The target is a hypoxanthine phosphoribosyltransferase from Cytophagales, an enzyme of purine salvage. Its binding site combines strands and loops with short stretches of helix, and the binder is an 87-residue helical miniprotein. Nothing here comes from measurement: all structures and outcomes are computed predictions.

Target sequence: MESSTRLLIQDKYFVPYLSEQQMRQRVQELGKQIATDYADKKPLLLCILNGSFIFAADLVRSMDTVCQVSFLKYSSYIKDKSSNQAKDLLGIQGLNENLKDRHLIVVEDIVDTGTTMDKLLKELDSHKPASIEIATCLFKPSALKFNISPKYVAFSIPNHFVIGYGLDYDNYGRHLSGIYICDEDE

Starting binder: MTLEQFKRRYLPELERDAVKIVELRARRDGRPISDEEFQREAGEEIYRQYKVVYGVDDGDLAELEELLYRVGREAVEEVERRERERR

Here is the predicted structure of the unmutated complex.
Amino acid sequence: MESSTRLLIQDKYFVPYLSEQQMRQRVQELGKQIATDYADKKPLLLCILNGSFIFAADLVRSMDTVCQVSFLKYSSYIKDKSSNQAKDLLGIQGLNENLKDRHLIVVEDIVDTGTTMDKLLKELDSHKPASIEIATCLFKPSALKFNISPKYVAFSIPNHFVIGYGLDYDNYGRHLSGIYICDEDE
Amino acid sequence: MTLEQFKRRYLPELERDAVKIVELRARRDGRPISDEEFQREAGEEIYRQYKVVYGVDDGDLAELEELLYRVGREAVEEVERRERERR
């Protein structure tokens, strides 16, 4: 495969950074690691839409252990206690499970600043789960503004703009089978 | 791309980020940075999180792997140095 081919999406050029094979191999490795770590814990995976949908699906299919999977959308409007959606904020579009004493794994496409993750972790912790860990496909350590250390990271990347494997630019590019990095320098 | 182009474009940021990752891991795990097993695990994790095969010519892949293991080792050394200075 010619490695220098650029994709034009909107006004930006992107080049391949991580291949489909690298993604598949690493996600499979990570899923097996999680399955081993949670062998008797029946973890509940809380997968964050929209960007995690490909990573979450591939990760779960790589896990050979008893687990539950829920997808959620997280926004400031959902957390408003003045609505009857208080259960939906915790229930993630109708989740009925009690989080107390559960082993939770938050599944994300990317952790960069950590702002949304920090808030979500604090909210989840208030329900006294047995444990909370993060599984993220991508991590940008230099962008991080909170004291958050994801336990399961498929890849760390430089603080550059990326798309693919669920990540987007203006909702385009989510379908790409690997990770593409913006060709513009720094 | 060539390994030299990879180094020029990405390496300085990777070196800084690797230090950050090791610091975060040590804090999360509550393990002393001087623990040899922690050092080995953290170094290997740096390699696993940063291995990149696209864009680097096939003849350079072995050298790239050596480079990434070195980055992991140096990140551990740097975090250990910073912890000694805080005492």

The binder's first helix lies along the target from Phe139 to Asn159, while its second helix and the following loop reach the target's Tyr17, Gln22, Arg26 and Val153 to Ser156. Each round edits the baseline, the best design so far.

Round 1 makes Glu45Asp in the binder's second helix, where glutamate forms a salt bridge with target Arg26. Once this variant is considered, binding is expected to decrease sharply relative to the baseline. No reliable pose emerges. Aspartate keeps the charge but is one methylene shorter, so reach probably matters.

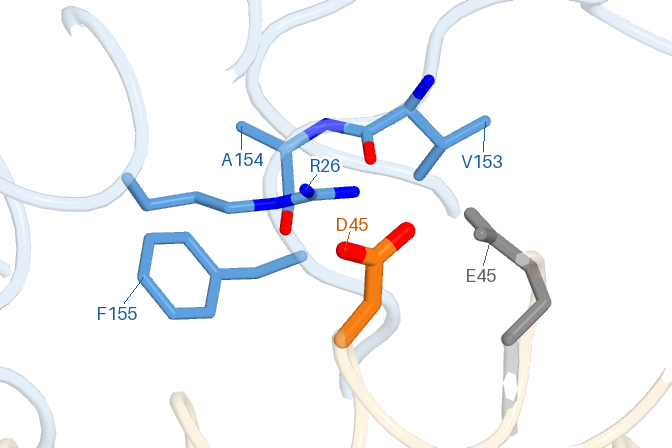
Glu45Asp is overlaid on the baseline pose near target Arg26 and Phe155, with the old side chain gray, the new one orange and target residues blue. Here and below, any dashes link polar atoms that lie close in one sampled model; some don't hold up in repeat predictions, and the text doesn't count them.

Round 2 makes Glu13Tyr in the first helix. The glutamate hydrogen-bonds to target Ser142 and the Asn159 backbone and rests against Pro158 and Asn159. Against the baseline, Glu13Tyr likely loses on binding. Tyrosine finds no lasting partner, and binder Tyr10 and Asp17 also give up contacts. The ring seems a poor substitute for a carboxylate among these hydrogen-bond donors.

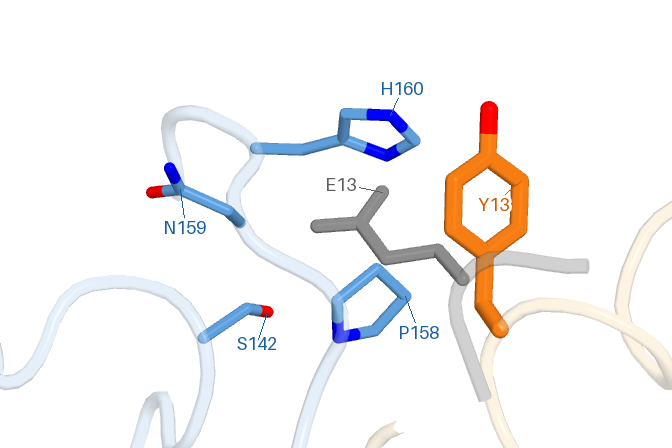
Glu13Tyr is shown with target Ser142, Pro158, Asn159 and His160.

Round 3 makes Arg48Tyr in the second helix, where arginine only grazes target Arg26, Glu29, Ala154 and Phe155. Under this edit, predicted affinity moves steeply downward. The variant cannot be placed with confidence, an effect that arginine's faint contacts do not explain.

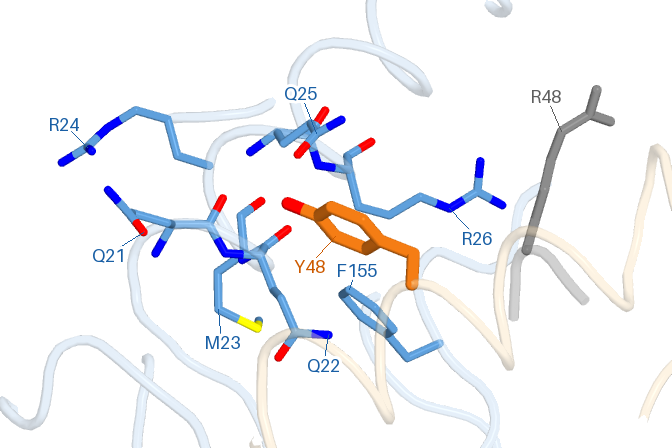
Arg48Tyr is overlaid on the baseline pose near target Gln22, Arg26 and Phe155.

Round 4 makes Arg28Glu in the first helix. The arginine hydrogen-bonds to target Ser149 and the backbone of Ser149 and Pro150, and lies against Ser149 and Lys151. With this variant, binding is expected to decrease relative to the baseline. Glutamate merely rests on Ser149, and binder Asp17 and Arg27 lose hydrogen bonds too. Backbone carbonyls need a donor, which a carboxylate cannot supply, and this may account for the loss.

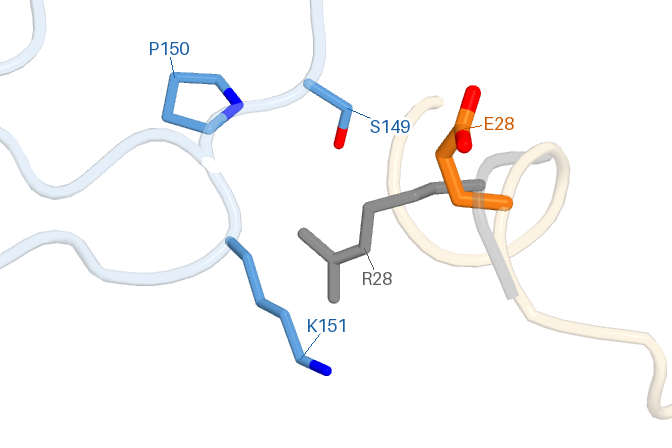
Arg28Glu is shown with target Ser149, Pro150 and Lys151.

Round 5 makes Arg27Thr, replacing a first-helix residue that hydrogen-bonds to target Asn147. Against the baseline, Arg27Thr likely wins on binding by a wide margin, and it is carried forward. Threonine has no persistent contact with the target, so the contacts leave the gain unexplained. The hydrogen bond to Asn147 appears dispensable.

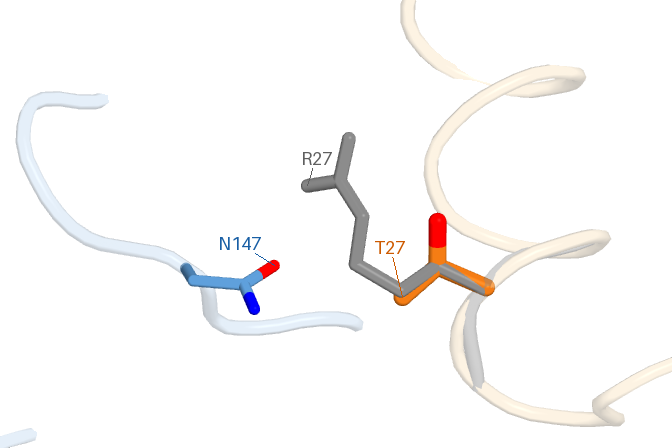
Arg27Thr is shown with target Asn147.

Round 6 makes Arg28Phe + Tyr54His. In the new baseline, Arg28 lies against target Ser149 and Lys151 and bonds to the Pro150 backbone, while Tyr54, in the binder's loop, covers target Ser3 and Pro16 to Ser19. Under the pair, modelled affinity falls a long way. Phenylalanine sits on target Asn147 to Ser149 without hydrogen bonding, and histidine touches only target Tyr17. Either change could be costly, and this round cannot separate them.

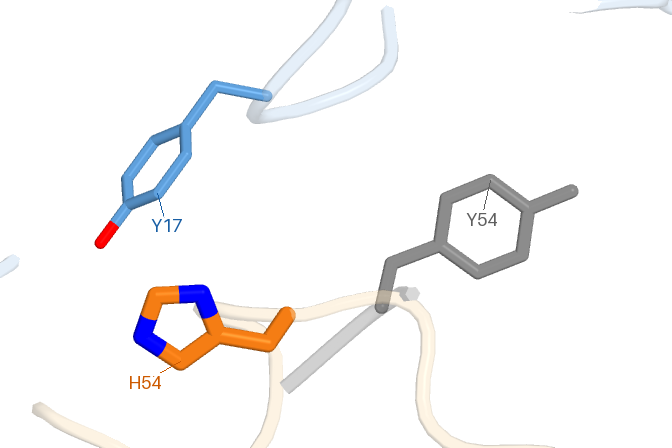
Tyr54His is shown with target Tyr17, the old binder overlaid on the new pose.

Round 7 makes Arg28Gln, replacing the same arginine at target Ser149, Pro150 and Lys151. For this variant, binding is expected to drop far below the baseline. Glutamine hydrogen-bonds to Ser149 and its backbone but misses Pro150 and Lys151. A donor alone thus seems insufficient without arginine's length or charge.

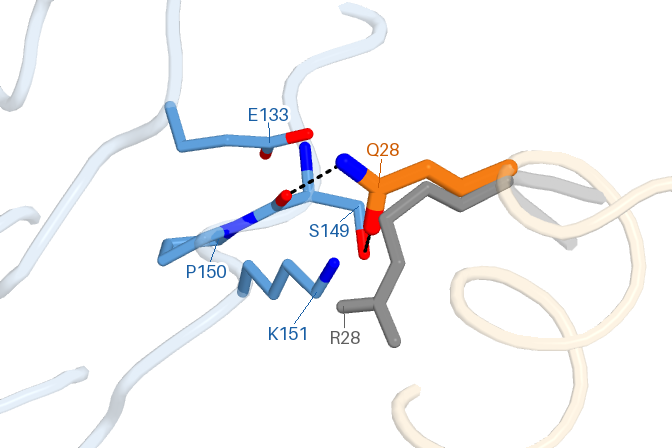
Arg28Gln is shown with target Glu133, Ser149, Pro150 and Lys151.

Round 8 makes Glu45Lys at the salt bridge to target Arg26. Against the baseline, it likely loses heavily on binding. No dependable pose is found, plausibly because the edit removes the ion pair and brings two positive charges together.

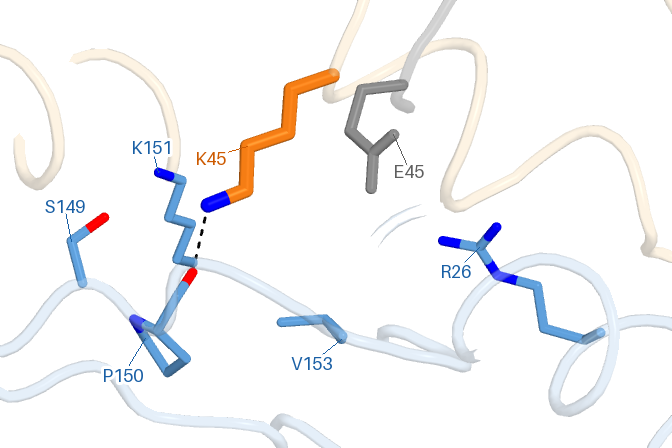
Glu45Lys is shown with target Arg26, Ser149, Pro150, Lys151 and Val153.

Round 9 makes Val53Leu in the loop, where valine lightly brushes target Tyr17 and Gln22. Under this edit, computed affinity moves strongly downward. Leucine only skims Gln22, and binder Leu14 leaves target Pro158. The compact, beta-branched valine may suit the loop's shape better, though these sparse contacts say little.

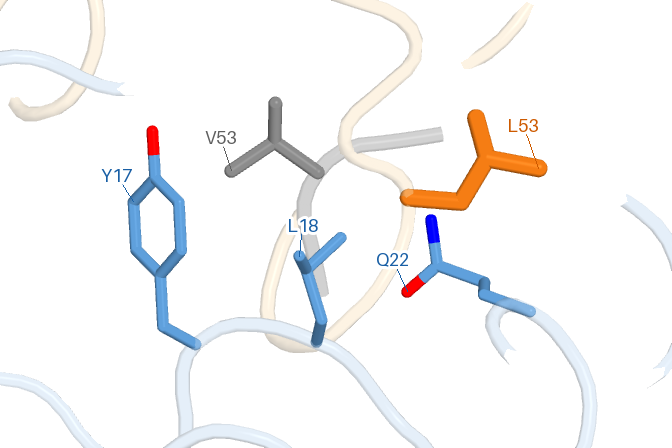
Val53Leu is shown with target Tyr17, Leu18 and Gln22.

Round 10 makes Arg28Val, again replacing the binder's link to target Ser149, Pro150 and Lys151. Here binding is expected to decrease greatly relative to the baseline. Valine rests on target Asn147 to Ser149. Binder Arg25 picks up the Pro150 and Lys151 backbone, but binder Tyr10, Glu13 and Gln49 lose contacts. Every replacement at position 28 gives up its own hold on Pro150 and Lys151, which suggests a common cause.

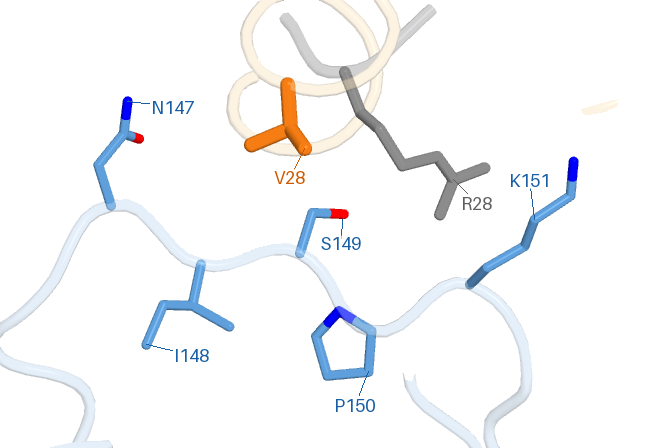
Arg28Val is shown with target Asn147 through Lys151.

Round 11 makes Glu45Trp, exchanging the partner of target Arg26 for a large aromatic residue. Against the baseline, Glu45Trp likely loses on binding by a wide margin. Again no trustworthy pose results. Together with aspartate and lysine, this suggests that the position needs both negative charge and glutamate's length.

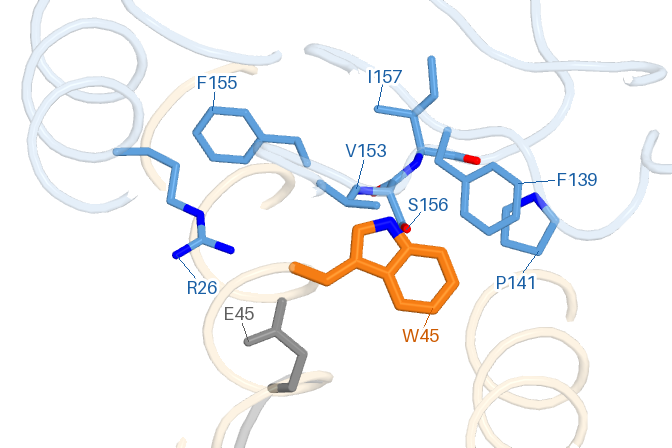
Glu45Trp is overlaid on the baseline pose near target Arg26, Val153 and Phe155.

Round 12 makes Val52Thr in the loop, where valine makes only glancing contact with target Leu18 and Gln22. Under this edit, predicted affinity moves downward. Threonine settles against Gln22 and the pose shifts: binder Val53 gains target Tyr17 and Phe155, while binder Tyr10 and Glu13 leave target Pro158 and Glu13 loses target Ser142. The gains at the loop may not repay the losses along the first helix.

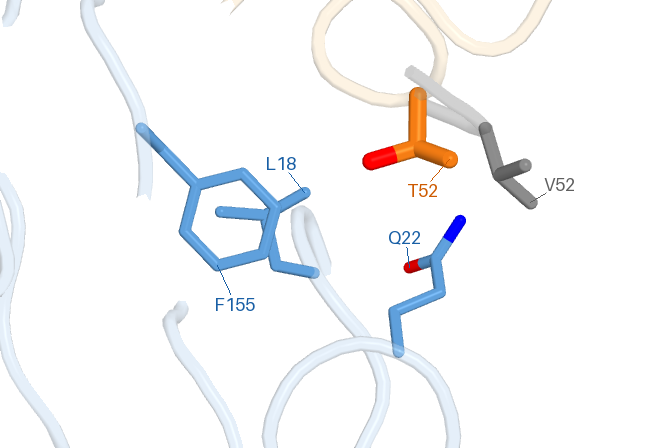
Val52Thr is shown with target Leu18, Gln22 and Phe155.

Round 13 makes Gly55Lys at a loop position that scarcely meets target Pro16. With this variant, binding is expected to increase relative to the baseline, and the edit is kept. Lysine lies against target Tyr17 and hydrogen-bonds to its backbone. The pose shifts, letting binder Val53 bond to that backbone too and binder Val52 meet target Phe155, although binder Glu13 and Leu14 leave target Pro158. Lysine's long chain and terminal donor probably help fasten the loop to the target's strand.

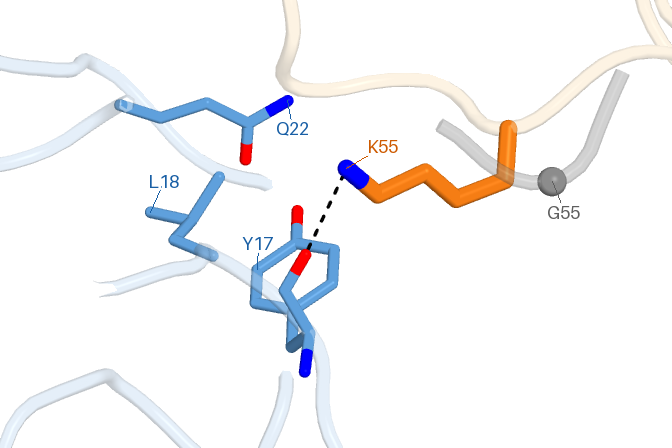
Gly55Lys is shown with target Tyr17, Leu18 and Gln22, the old binder overlaid on the new pose.

Round 14 makes Glu13Ile + Val53Leu. Glu13 now hydrogen-bonds to target Ser142, while Val53 bonds through its backbone to target Tyr17 and rests on Phe155 and Ile157. Against the baseline, the pair likely loses badly on binding. Isoleucine touches target Pro158 instead of Ser142. Leucine spreads over target Tyr17, Leu18, Phe155 and Ile157 but lacks the backbone bond, and binder Gln49 loses its backbone pairing with target Ser156. Extra nonpolar contact seems not to replace these hydrogen bonds. Leucine was unfavorable alone on an earlier baseline, but the shares here are unknown.

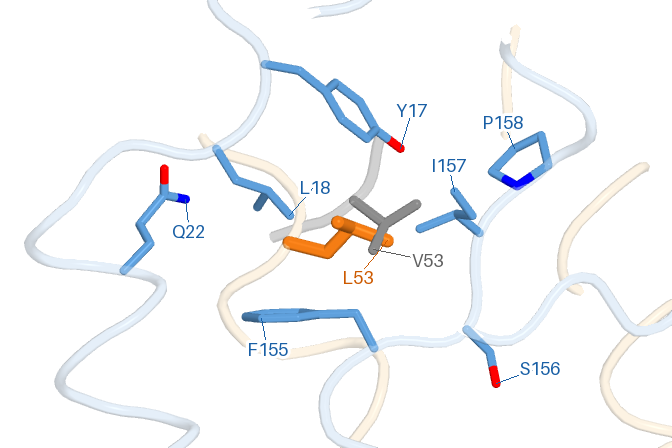
Val53Leu is shown with target Tyr17, Leu18, Gln22 and Phe155 through Pro158.

Round 15 makes Lys20Arg + Val52Gly. Lys20, in the first helix, rests on target Pro141 and bonds to its backbone, and Val52 lies against target Gln22 and Phe155. Under the pair, modelled affinity moves upward, and both edits are kept. Arginine bonds to the target's Phe146 backbone, and glycine's backbone bonds to Gln22. Binder Lys55 also reaches Gln22, while binder Leu24 and Val53 gain target Asn147 and Ser156, respectively. Glycine may give the loop a freedom that valine and threonine lack, but neither edit can be credited alone.

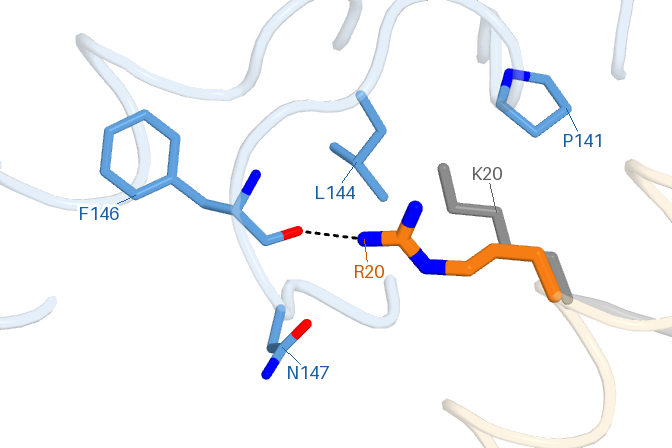
Lys20Arg is shown with target Pro141, Leu144, Phe146 and Asn147.

The best design overall carries Lys20Arg + Arg27Thr + Val52Gly + Gly55Lys. It is predicted to bind far better than the starting binder, with a confidently modelled interface.

Final binder: MTLEQFKRRYLPELERDAVRIVELRATRDGRPISDEEFQREAGEEIYRQYKGVYKVDDGDLAELEELLYRVGREAVEEVERRERERR

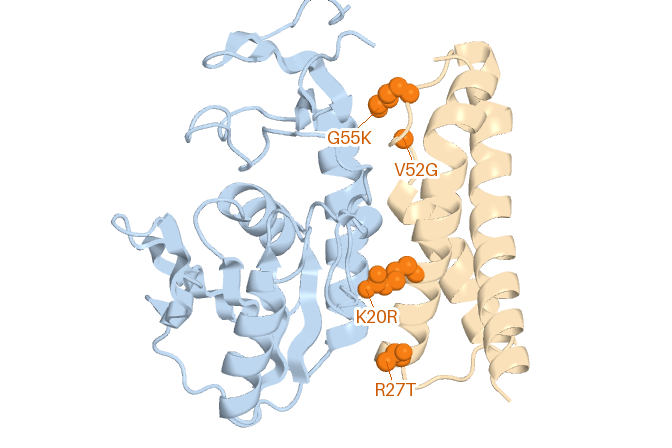
The final complex shows the target in pale blue and the binder in pale orange, with side chains that differ from the start as orange spheres.

For this target, the predictions favor two long, charged binder side chains: Glu45 paired with target Arg26, and Arg28 reaching target Ser149, Pro150 and Lys151. In the binder's loop, they favor a compact valine at 53 against target Phe155 to Ile157 and a lysine at 55, both bonding to the backbone of target Tyr17. Threonine is preferred to arginine at binder position 27, and Arg20 and Gly52 are favored as a pair. Contacts never edited alone complete the modelled interface: binder Tyr10 and Tyr54 on target Pro158, binder Asp17 and Ile21 on target Pro141, binder Leu24 on target Asn147 and Ser149, and binder Gln49 and Tyr50 on target Ser156.

The predictions discourage shortening, reversing or removing the charged side chains at binder positions 28 and 45, and placing leucine at 53 or threonine at 52. They also disfavor tyrosine in place of binder Glu13 or Arg48, even though neither is among the final design's steady contacts.